# Side-chain replacements in a minibinder for a MarR family protein

The target was a MarR family protein from Planctomycetia.

Target sequence: MTKNKPKGKGTAPDRFRILNAFVDFSLRELTRNEIAVWMVLFRDTRKGTATVSQKFIAERCGISERTVRRMVLQLVNAGLLVVVRRGGIAVGASTYKVIPVTKTNFERRSKRWSIKEDNQLSG

Starting binder: DEELDEEIIYEGIDRLVDAMRRLTNRVFDARERGLEPNGGGFSLDEAIEEFEELVEEIAEELRENGIASPELLEALAELKRSFIAFLRALAAQ

Modelled complex:
Amino acid sequence: MTKNKPKGKGTAPDRFRILNAFVDFSLRELTRNEIAVWMVLFRDTRKGTATVSQKFIAERCGISERTVRRMVLQLVNAGLLVVVRRGGIAVGASTYKVIPVTKTNFERRSKRWSIKEDNQLSG
Amino acid sequence: DEELDEEIIYEGIDRLVDAMRRLTNRVFDARERGLEPNGGGFSLDEAIEEFEELVEEIAEELRENGIASPELLEALAELKRSFIAFLRALAAQ
Repeated sequence: MTKNKPKGKGTAPDRFRILNAFVDFSLRELTRNEIAVWMVLFRDTRKGTATVSQKFIAERCGISERTVRRMVLQLVNAGLLVVVRRGGIAVGASTYKVIPVTKTNFERRSKRWSIKEDNQLSG
Repeated sequence: DEELDEEIIYEGIDRLVDAMRRLTNRVFDARERGLEPNGGGFSLDEAIEEFEELVEEIAEELRENGIASPELLEALAELKRSFIAFLRALAAQ
């Protein structure tokens, strides 16, 4: 029993559930750059948070650091991200938490969760 | 052991997210250039097949390591369907 592993159950079902919810409702409402920043932060999440510099995010996404900051604010406003600790010149990189979709959050933001009903095939 | 199992799953998720970023960018690029899906300058079907192949590779790796629970495989299948639907919708705009 290795319960000393990442707190918060970073198990595969939880990570896939978060990713599926993002794909189902958030991708269509986000800009290209918001999507990219979210995915970098999701991928770099360790033990529930991601501590990364905005320069690293900018390089991975191919955008400016100013654009990264704007995208972080947009993602926070959308309820998809929380800034756990702000970074800065004197304090180092920021720490972020990607927000799992809750029942309330899901029902408010995505009424189209049952995307399976739209399975149309074009021949 | 559990630590190795977690690492395998984490690496699988990393590969999925990287592919999702690349494929999403390809569709956005095609849209910005006015290319039709499967119209010669861009192949949506090839992008989808690439993702399907990656999902299958990850599923097989989970099976080989004895960690492919029905719940995990269903979550992976749902991700595949949802992301493909997104790529098609994005390309159609």

All structures and effects on binding described here were predicted computationally rather than measured.

## The Arg28 edge and the hydrophobic centre

A89E improved predicted binding. Ala89, in binder helix 3, had made no steady contact, whereas glutamate lay against target Arg28 and formed a salt bridge with it. The longer side chain probably helped by reaching this basic residue. The mutant became the parent sequence.

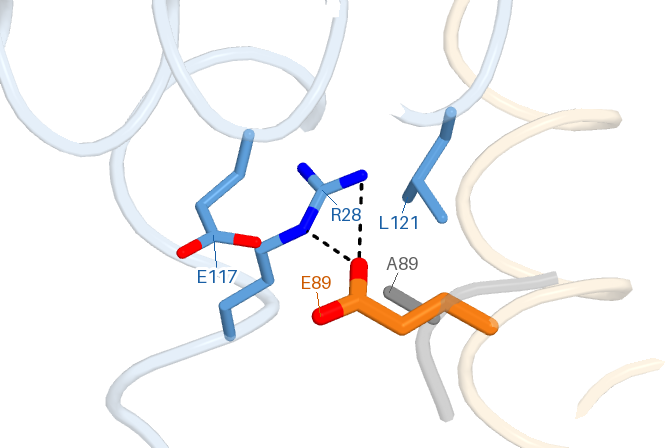
A89E near target Arg28, with the old side chain in gray, the new one in orange and target residues in blue. Dashes in these pictures mark polar contacts in a single prediction; the discussion ignores those that don't recur across predictions.

I13F+F28H was predicted to bind far more weakly and was discarded. In helix 1, Phe13 kept the contacts of isoleucine with target Arg15, Phe16 and Phe42 and added Leu19. His28 stayed against target Arg32 but lost Ile35. Crowding at position 13 or lost hydrophobic surface at 28 could have been responsible.

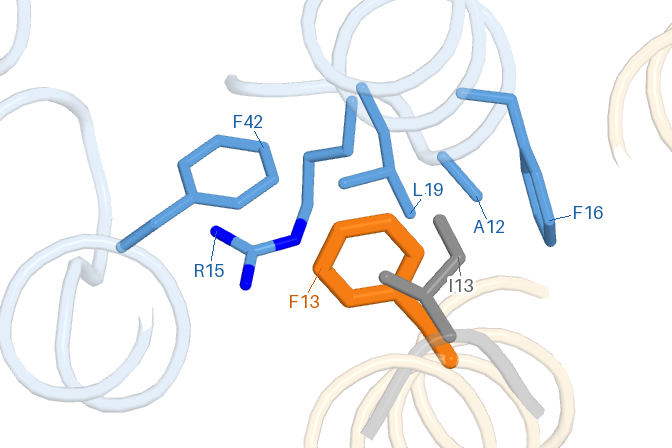
I13F among target Arg15, Phe16, Leu19 and Phe42.

R21M+F86Y was predicted to strengthen binding, and both replacements were carried forward. Binder Arg21 had hydrogen-bonded to the backbone of target Arg60, but at the price of bringing like charges together. Methionine kept the packing on target Met39 and Val40 and added Ala36. Tyr86, like phenylalanine, rested on target Leu27 and Arg28. Relief of repulsion was a plausible cause, though neither replacement was tested alone.

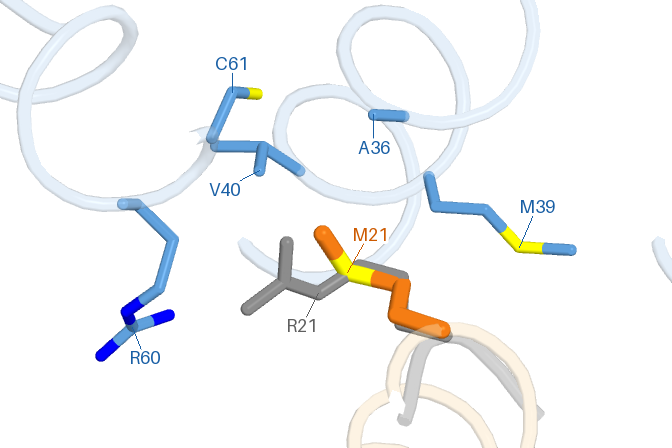
R21M beside target Ala36, Met39, Val40 and Arg60.

With I13L+E89I, predicted binding was essentially unchanged, and the parent sequence stood. Binder Leu13 retained target Arg15 and Phe16 but not Phe42, while Ile89 exchanged the salt bridge to target Arg28 for packing. Reaching Arg28 may therefore have mattered more than pairing with its charge.

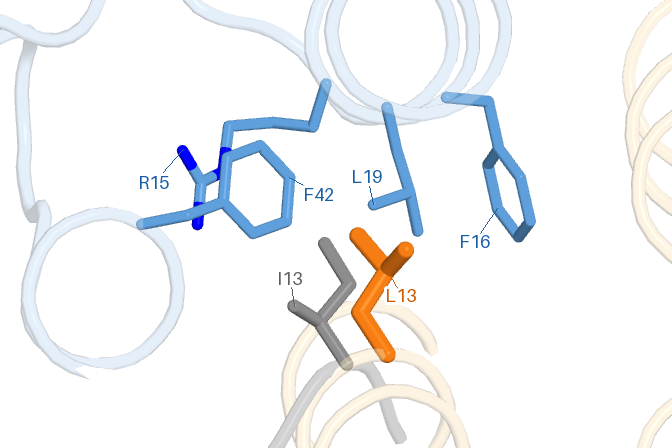
I13L with target Arg15, Phe16, Leu19 and Phe42.

V17A+L79A greatly reduced predicted binding and was dropped. Binder Val17 had packed against target Leu19, Met39, Phe42 and Arg43, of which alanine reached only Phe42. In helix 3, Leu79 had lain on target Leu19 and Asn20, whereas alanine only grazed Asn20. Binder Leu16 and Met20 picked up contacts, but the paired truncations probably left the centre underfilled.

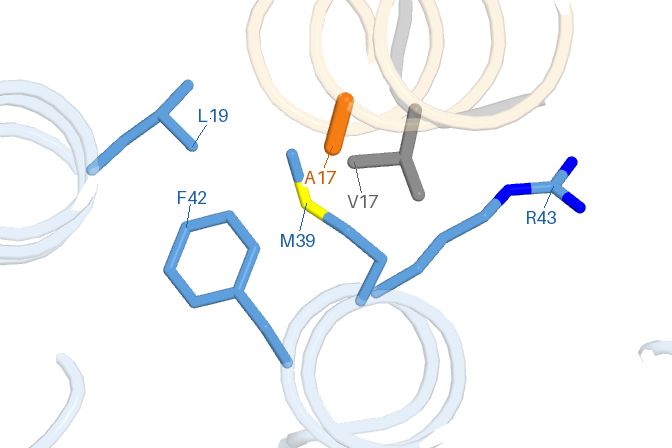
V17A facing target Leu19, Met39, Phe42 and Arg43.

## The polar rim and helix 2

L16H+S82D left predicted binding about level and was not kept. Binder His16 packed against target Phe16, as leucine had. Asp82 replaced serine's hydrogen bond to target Asp24 with a close approach of like charges, and binder Ala75 lost its contacts. A new hydrogen bond from binder Glu78 to target Asn20 may have compensated.

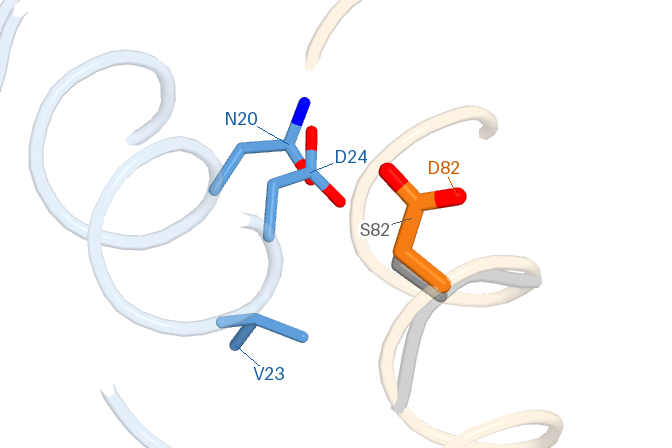
S82D near target Asn20, Val23 and Asp24.

Predicted binding was unchanged by N25A+E78N, which was set aside. Ala25 in helix 1 gave up a hydrogen bond to target Arg32. Asn78 in helix 3 removed a negative charge near target Asp24 and only brushed Asn20, and binder Asp14 gained a salt bridge to target Arg43. These effects either cancelled or were each small.

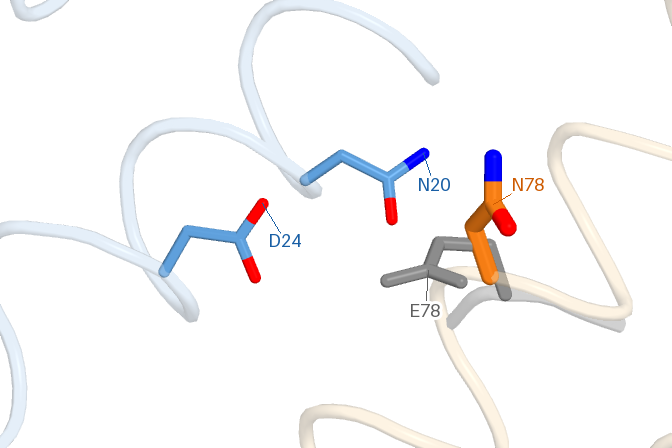
E78N with target Asn20 and Asp24.

N25F+A75G made no real difference to predicted binding and was not retained. Binder Phe25 packed against target Arg32 and Ala36 in place of the hydrogen bond, while binder Asp29 and Glu32 lost their salt bridges to Arg32. Gly75 kept its backbone hydrogen bond to target Asn20 but no longer touched Phe16. Packing seemed able to stand in for polar contacts around Arg32.

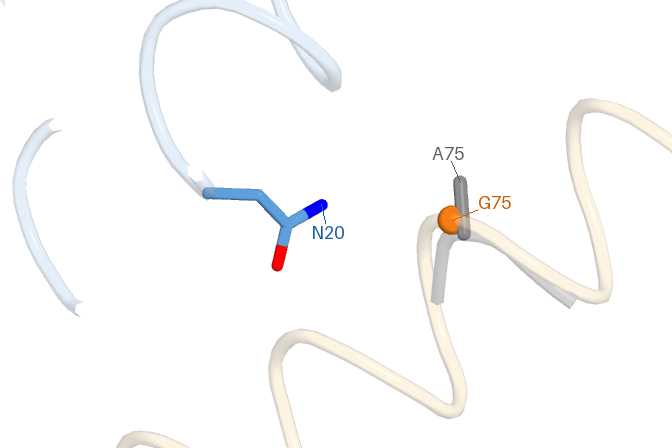
A75G beside target Asn20, with the old binder laid onto the new pose.

The N25S+E78D mutant was predicted to bind much like the parent sequence, which stayed in place. Binder Ser25 preserved the hydrogen bond to target Arg32. The shorter Asp78 no longer sat close to target Asp24 and made only glancing contact with Asn20. Neither position appeared demanding.

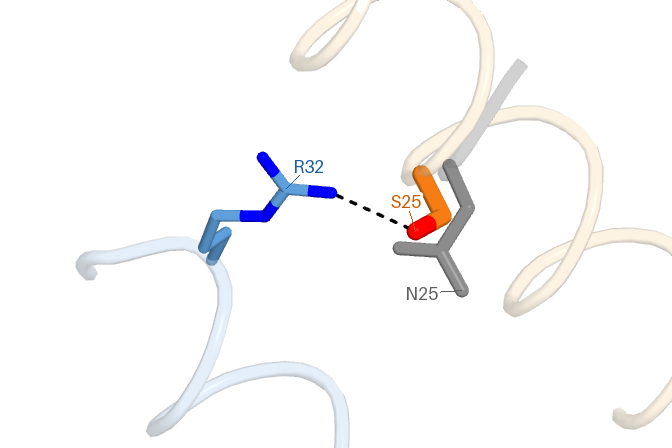
N25S next to target Arg32.

A47V had no appreciable effect on predicted binding and was not adopted. Neither alanine nor valine at this helix 2 position touched the target steadily, which probably explained the result, although binder Phe28 regained contact with target Ile35.

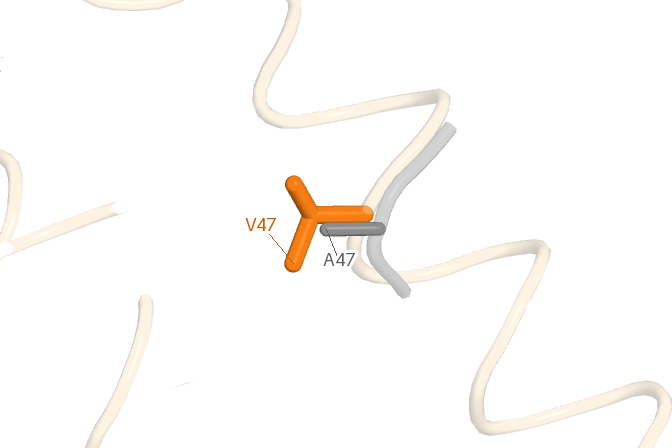
A47V, with no target residue close enough to be drawn.

## Helix 1 and the surface around Phe16

For M21L+L72D, predicted binding was unchanged, and the mutant was passed over. Binder Leu21 kept target Ala36 but lost Met39 and Val40. In helix 3, Asp72 left target Phe16 to pack on Pro13 and form a salt bridge with Arg17, while binder Leu62 made contact with Phe16. The new interactions may have offset the lost packing. Leucine, like methionine, also brought no charge near target Arg60.

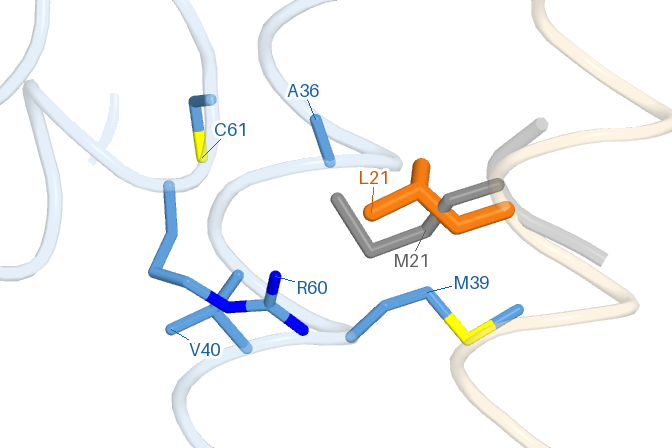
M21L with target Ala36, Met39, Val40 and Arg60.

Y10N+T24I was predicted to boost binding and became the parent sequence. Binder Tyr10 had lain against target Arg15 and Arg46; asparagine hydrogen-bonded to Arg15 and still touched Arg46. Thr24 had made no steady contact, while isoleucine lightly touched target Leu27 and Ile35. A compact polar group may have suited the arginines, or isoleucine the hydrophobic patch, but their contributions were not separated.

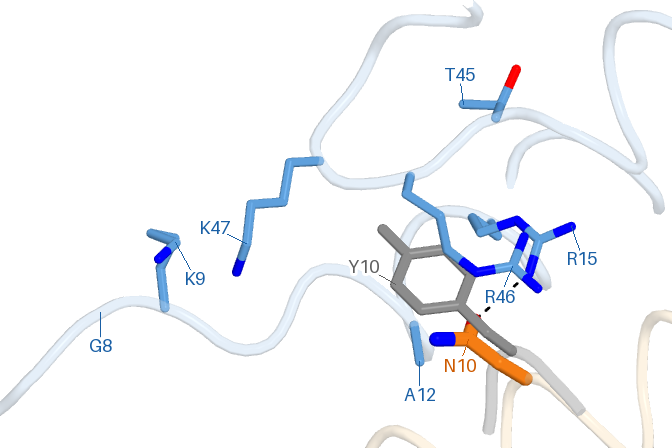
Y10N near target Arg15 and Arg46.

E6D left predicted binding where it was and was not kept. Glu6, early in binder helix 1, had packed on target Gly10 and Ala12 and hydrogen-bonded to the backbone of Thr11 and Ala12. The shorter aspartate retained only the packing on Ala12, suggesting that those hydrogen bonds added little.

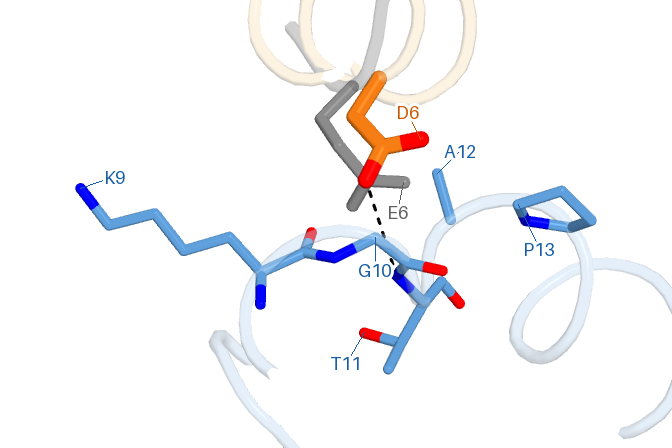
E6D beside target Gly10, Thr11 and Ala12.

L72I+A75K was predicted neither to strengthen nor to weaken binding, so the parent sequence remained. Binder Ile72 lay on target Phe16, as leucine had. Lys75 kept the backbone hydrogen bond to target Asn20 and added packing against Phe16 and Arg17, while binder Leu79 lost its own hydrogen bond to Asn20. This edge apparently had room for a long side chain without rewarding it.

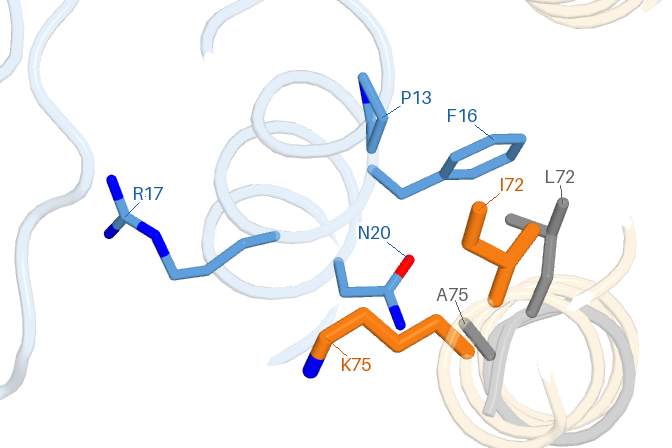
L72I+A75K with target Pro13, Phe16, Arg17 and Asn20.

Predicted binding also held steady with L72F+S82A, which was not carried forward. Binder Phe72 maintained the contact with target Phe16. Ala82 could not hydrogen-bond to target Asp24 and only skimmed it and Val23. As with aspartate at this position, the serine's hydrogen bond seemed dispensable.

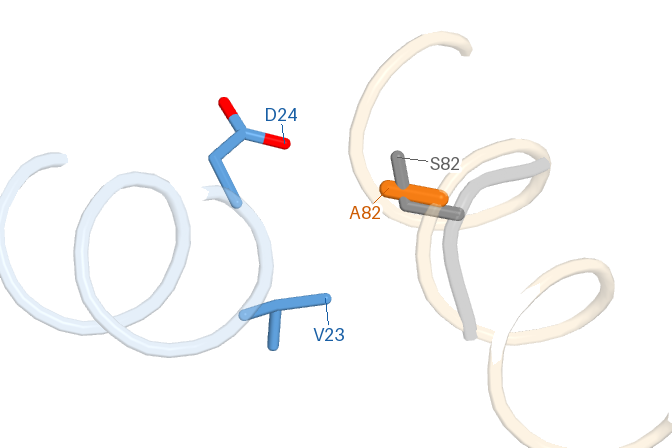
S82A near target Val23 and Asp24.

## The Leu19–Asn20 face and the ends of helix 1

L79T gave unchanged predicted binding and was not adopted. Binder Leu79 had packed against target Leu19, Asn20 and Val23. Threonine lost Val23 but still reached Leu19 and hydrogen-bonded to Asn20, and binder Val17 gained contact with Leu19. A smaller residue was thus tolerated, perhaps because it kept a hold on both Leu19 and Asn20, unlike the earlier alanine.

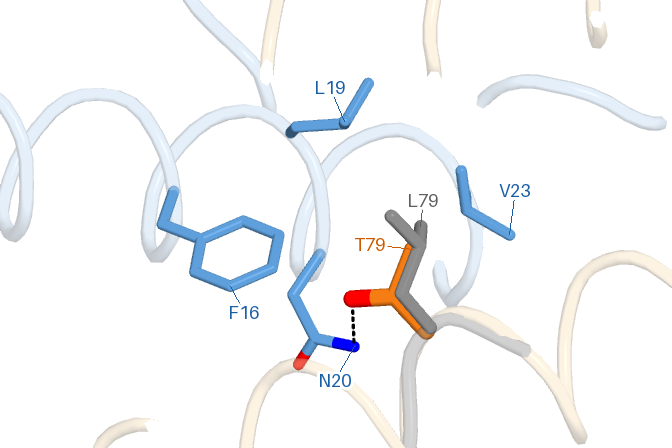
L79T facing target Leu19, Asn20 and Val23.

F28D+L79Y was predicted to diminish binding and was rejected. Binder Asp28 traded packing on target Arg32 for a salt bridge. Tyr79 touched the same residues as leucine but lacked the backbone hydrogen bond to target Asn20. The binder shifted, with its Glu6 leaving target Ala12 for Lys47 and its Ile9 losing target Pro13. Either tyrosine's bulk or the loss of Phe28 could have been the cause.

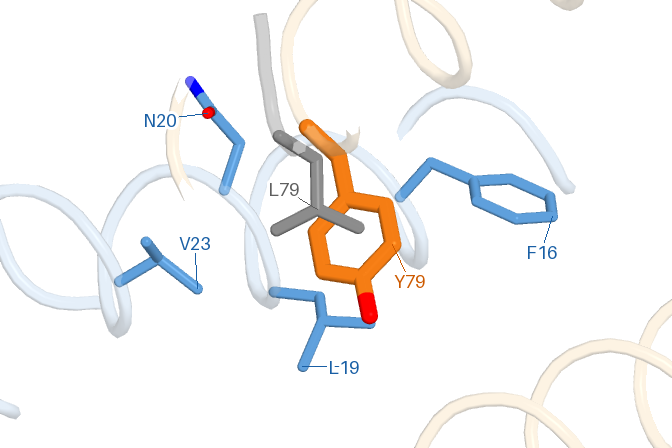
L79Y with target Phe16, Leu19, Asn20 and Val23.

E6R+D14E was predicted to bind about as tightly as the parent sequence and did not replace it. Binder Arg6 lost all steady contact with the target. Glu14 kept aspartate's packing on target Arg43 and salt bridge to Arg46, but not the bridge to Arg15. The contacts at position 6 again appeared to contribute little.

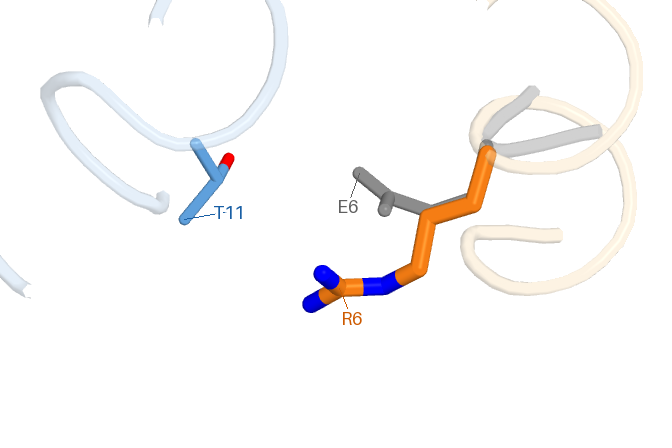
E6R near target Thr11, with the old binder laid onto the new pose.

## The interface as a whole

The best design carried Y10N+R21M+T24I+F86Y+A89E. It was predicted to bind far more tightly than the starting binder, with a confidently modelled interface.

Final binder: DEELDEEIINEGIDRLVDAMMRLINRVFDARERGLEPNGGGFSLDEAIEEFEELVEEIAEELRENGIASPELLEALAELKRSFIAYLRELAAQ

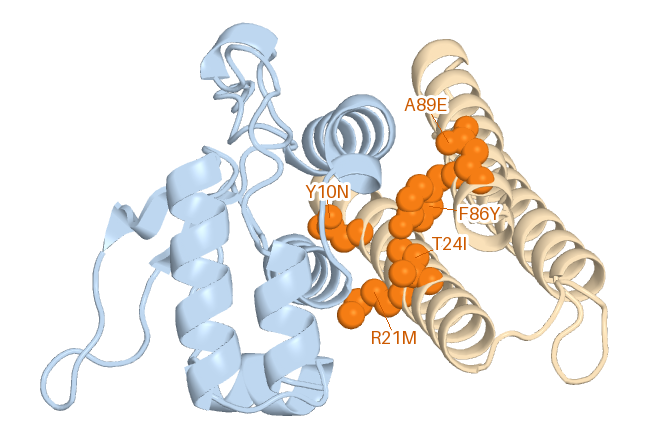
The final complex, with the target in pale blue, the binder in pale orange and side chains that differ from the start as orange spheres.

The predictions favored a hydrophobic centre, with binder Ile13, Val17, Met20 and Leu79 covering target Phe16, Leu19, Val23, Met39 and Phe42. Medium-sized side chains suited it, and Leu13 and Thr79 were tolerated. Alanines at 17 and 79 together were disfavored, as were both mutants that put an aromatic ring at 13 or 79 while replacing Phe28. Because these were paired replacements, each position's share remained uncertain.

Around that centre, the predictions favored an uncharged, hydrophobic residue at binder position 21, near target Arg60, and a side chain at 89 long enough to reach target Arg28. Asn10 with Ile24 was also favored, and Tyr86 accompanied the gain with Met21. Acidic binder residues at 14, 18, 29 and 32 paired with target arginines, though the bridges from 29 and 32 could be lost when packing was added nearby. Binder positions 6, 25, 72, 75, 78 and 82 accepted varied chemistry with little change in predicted binding.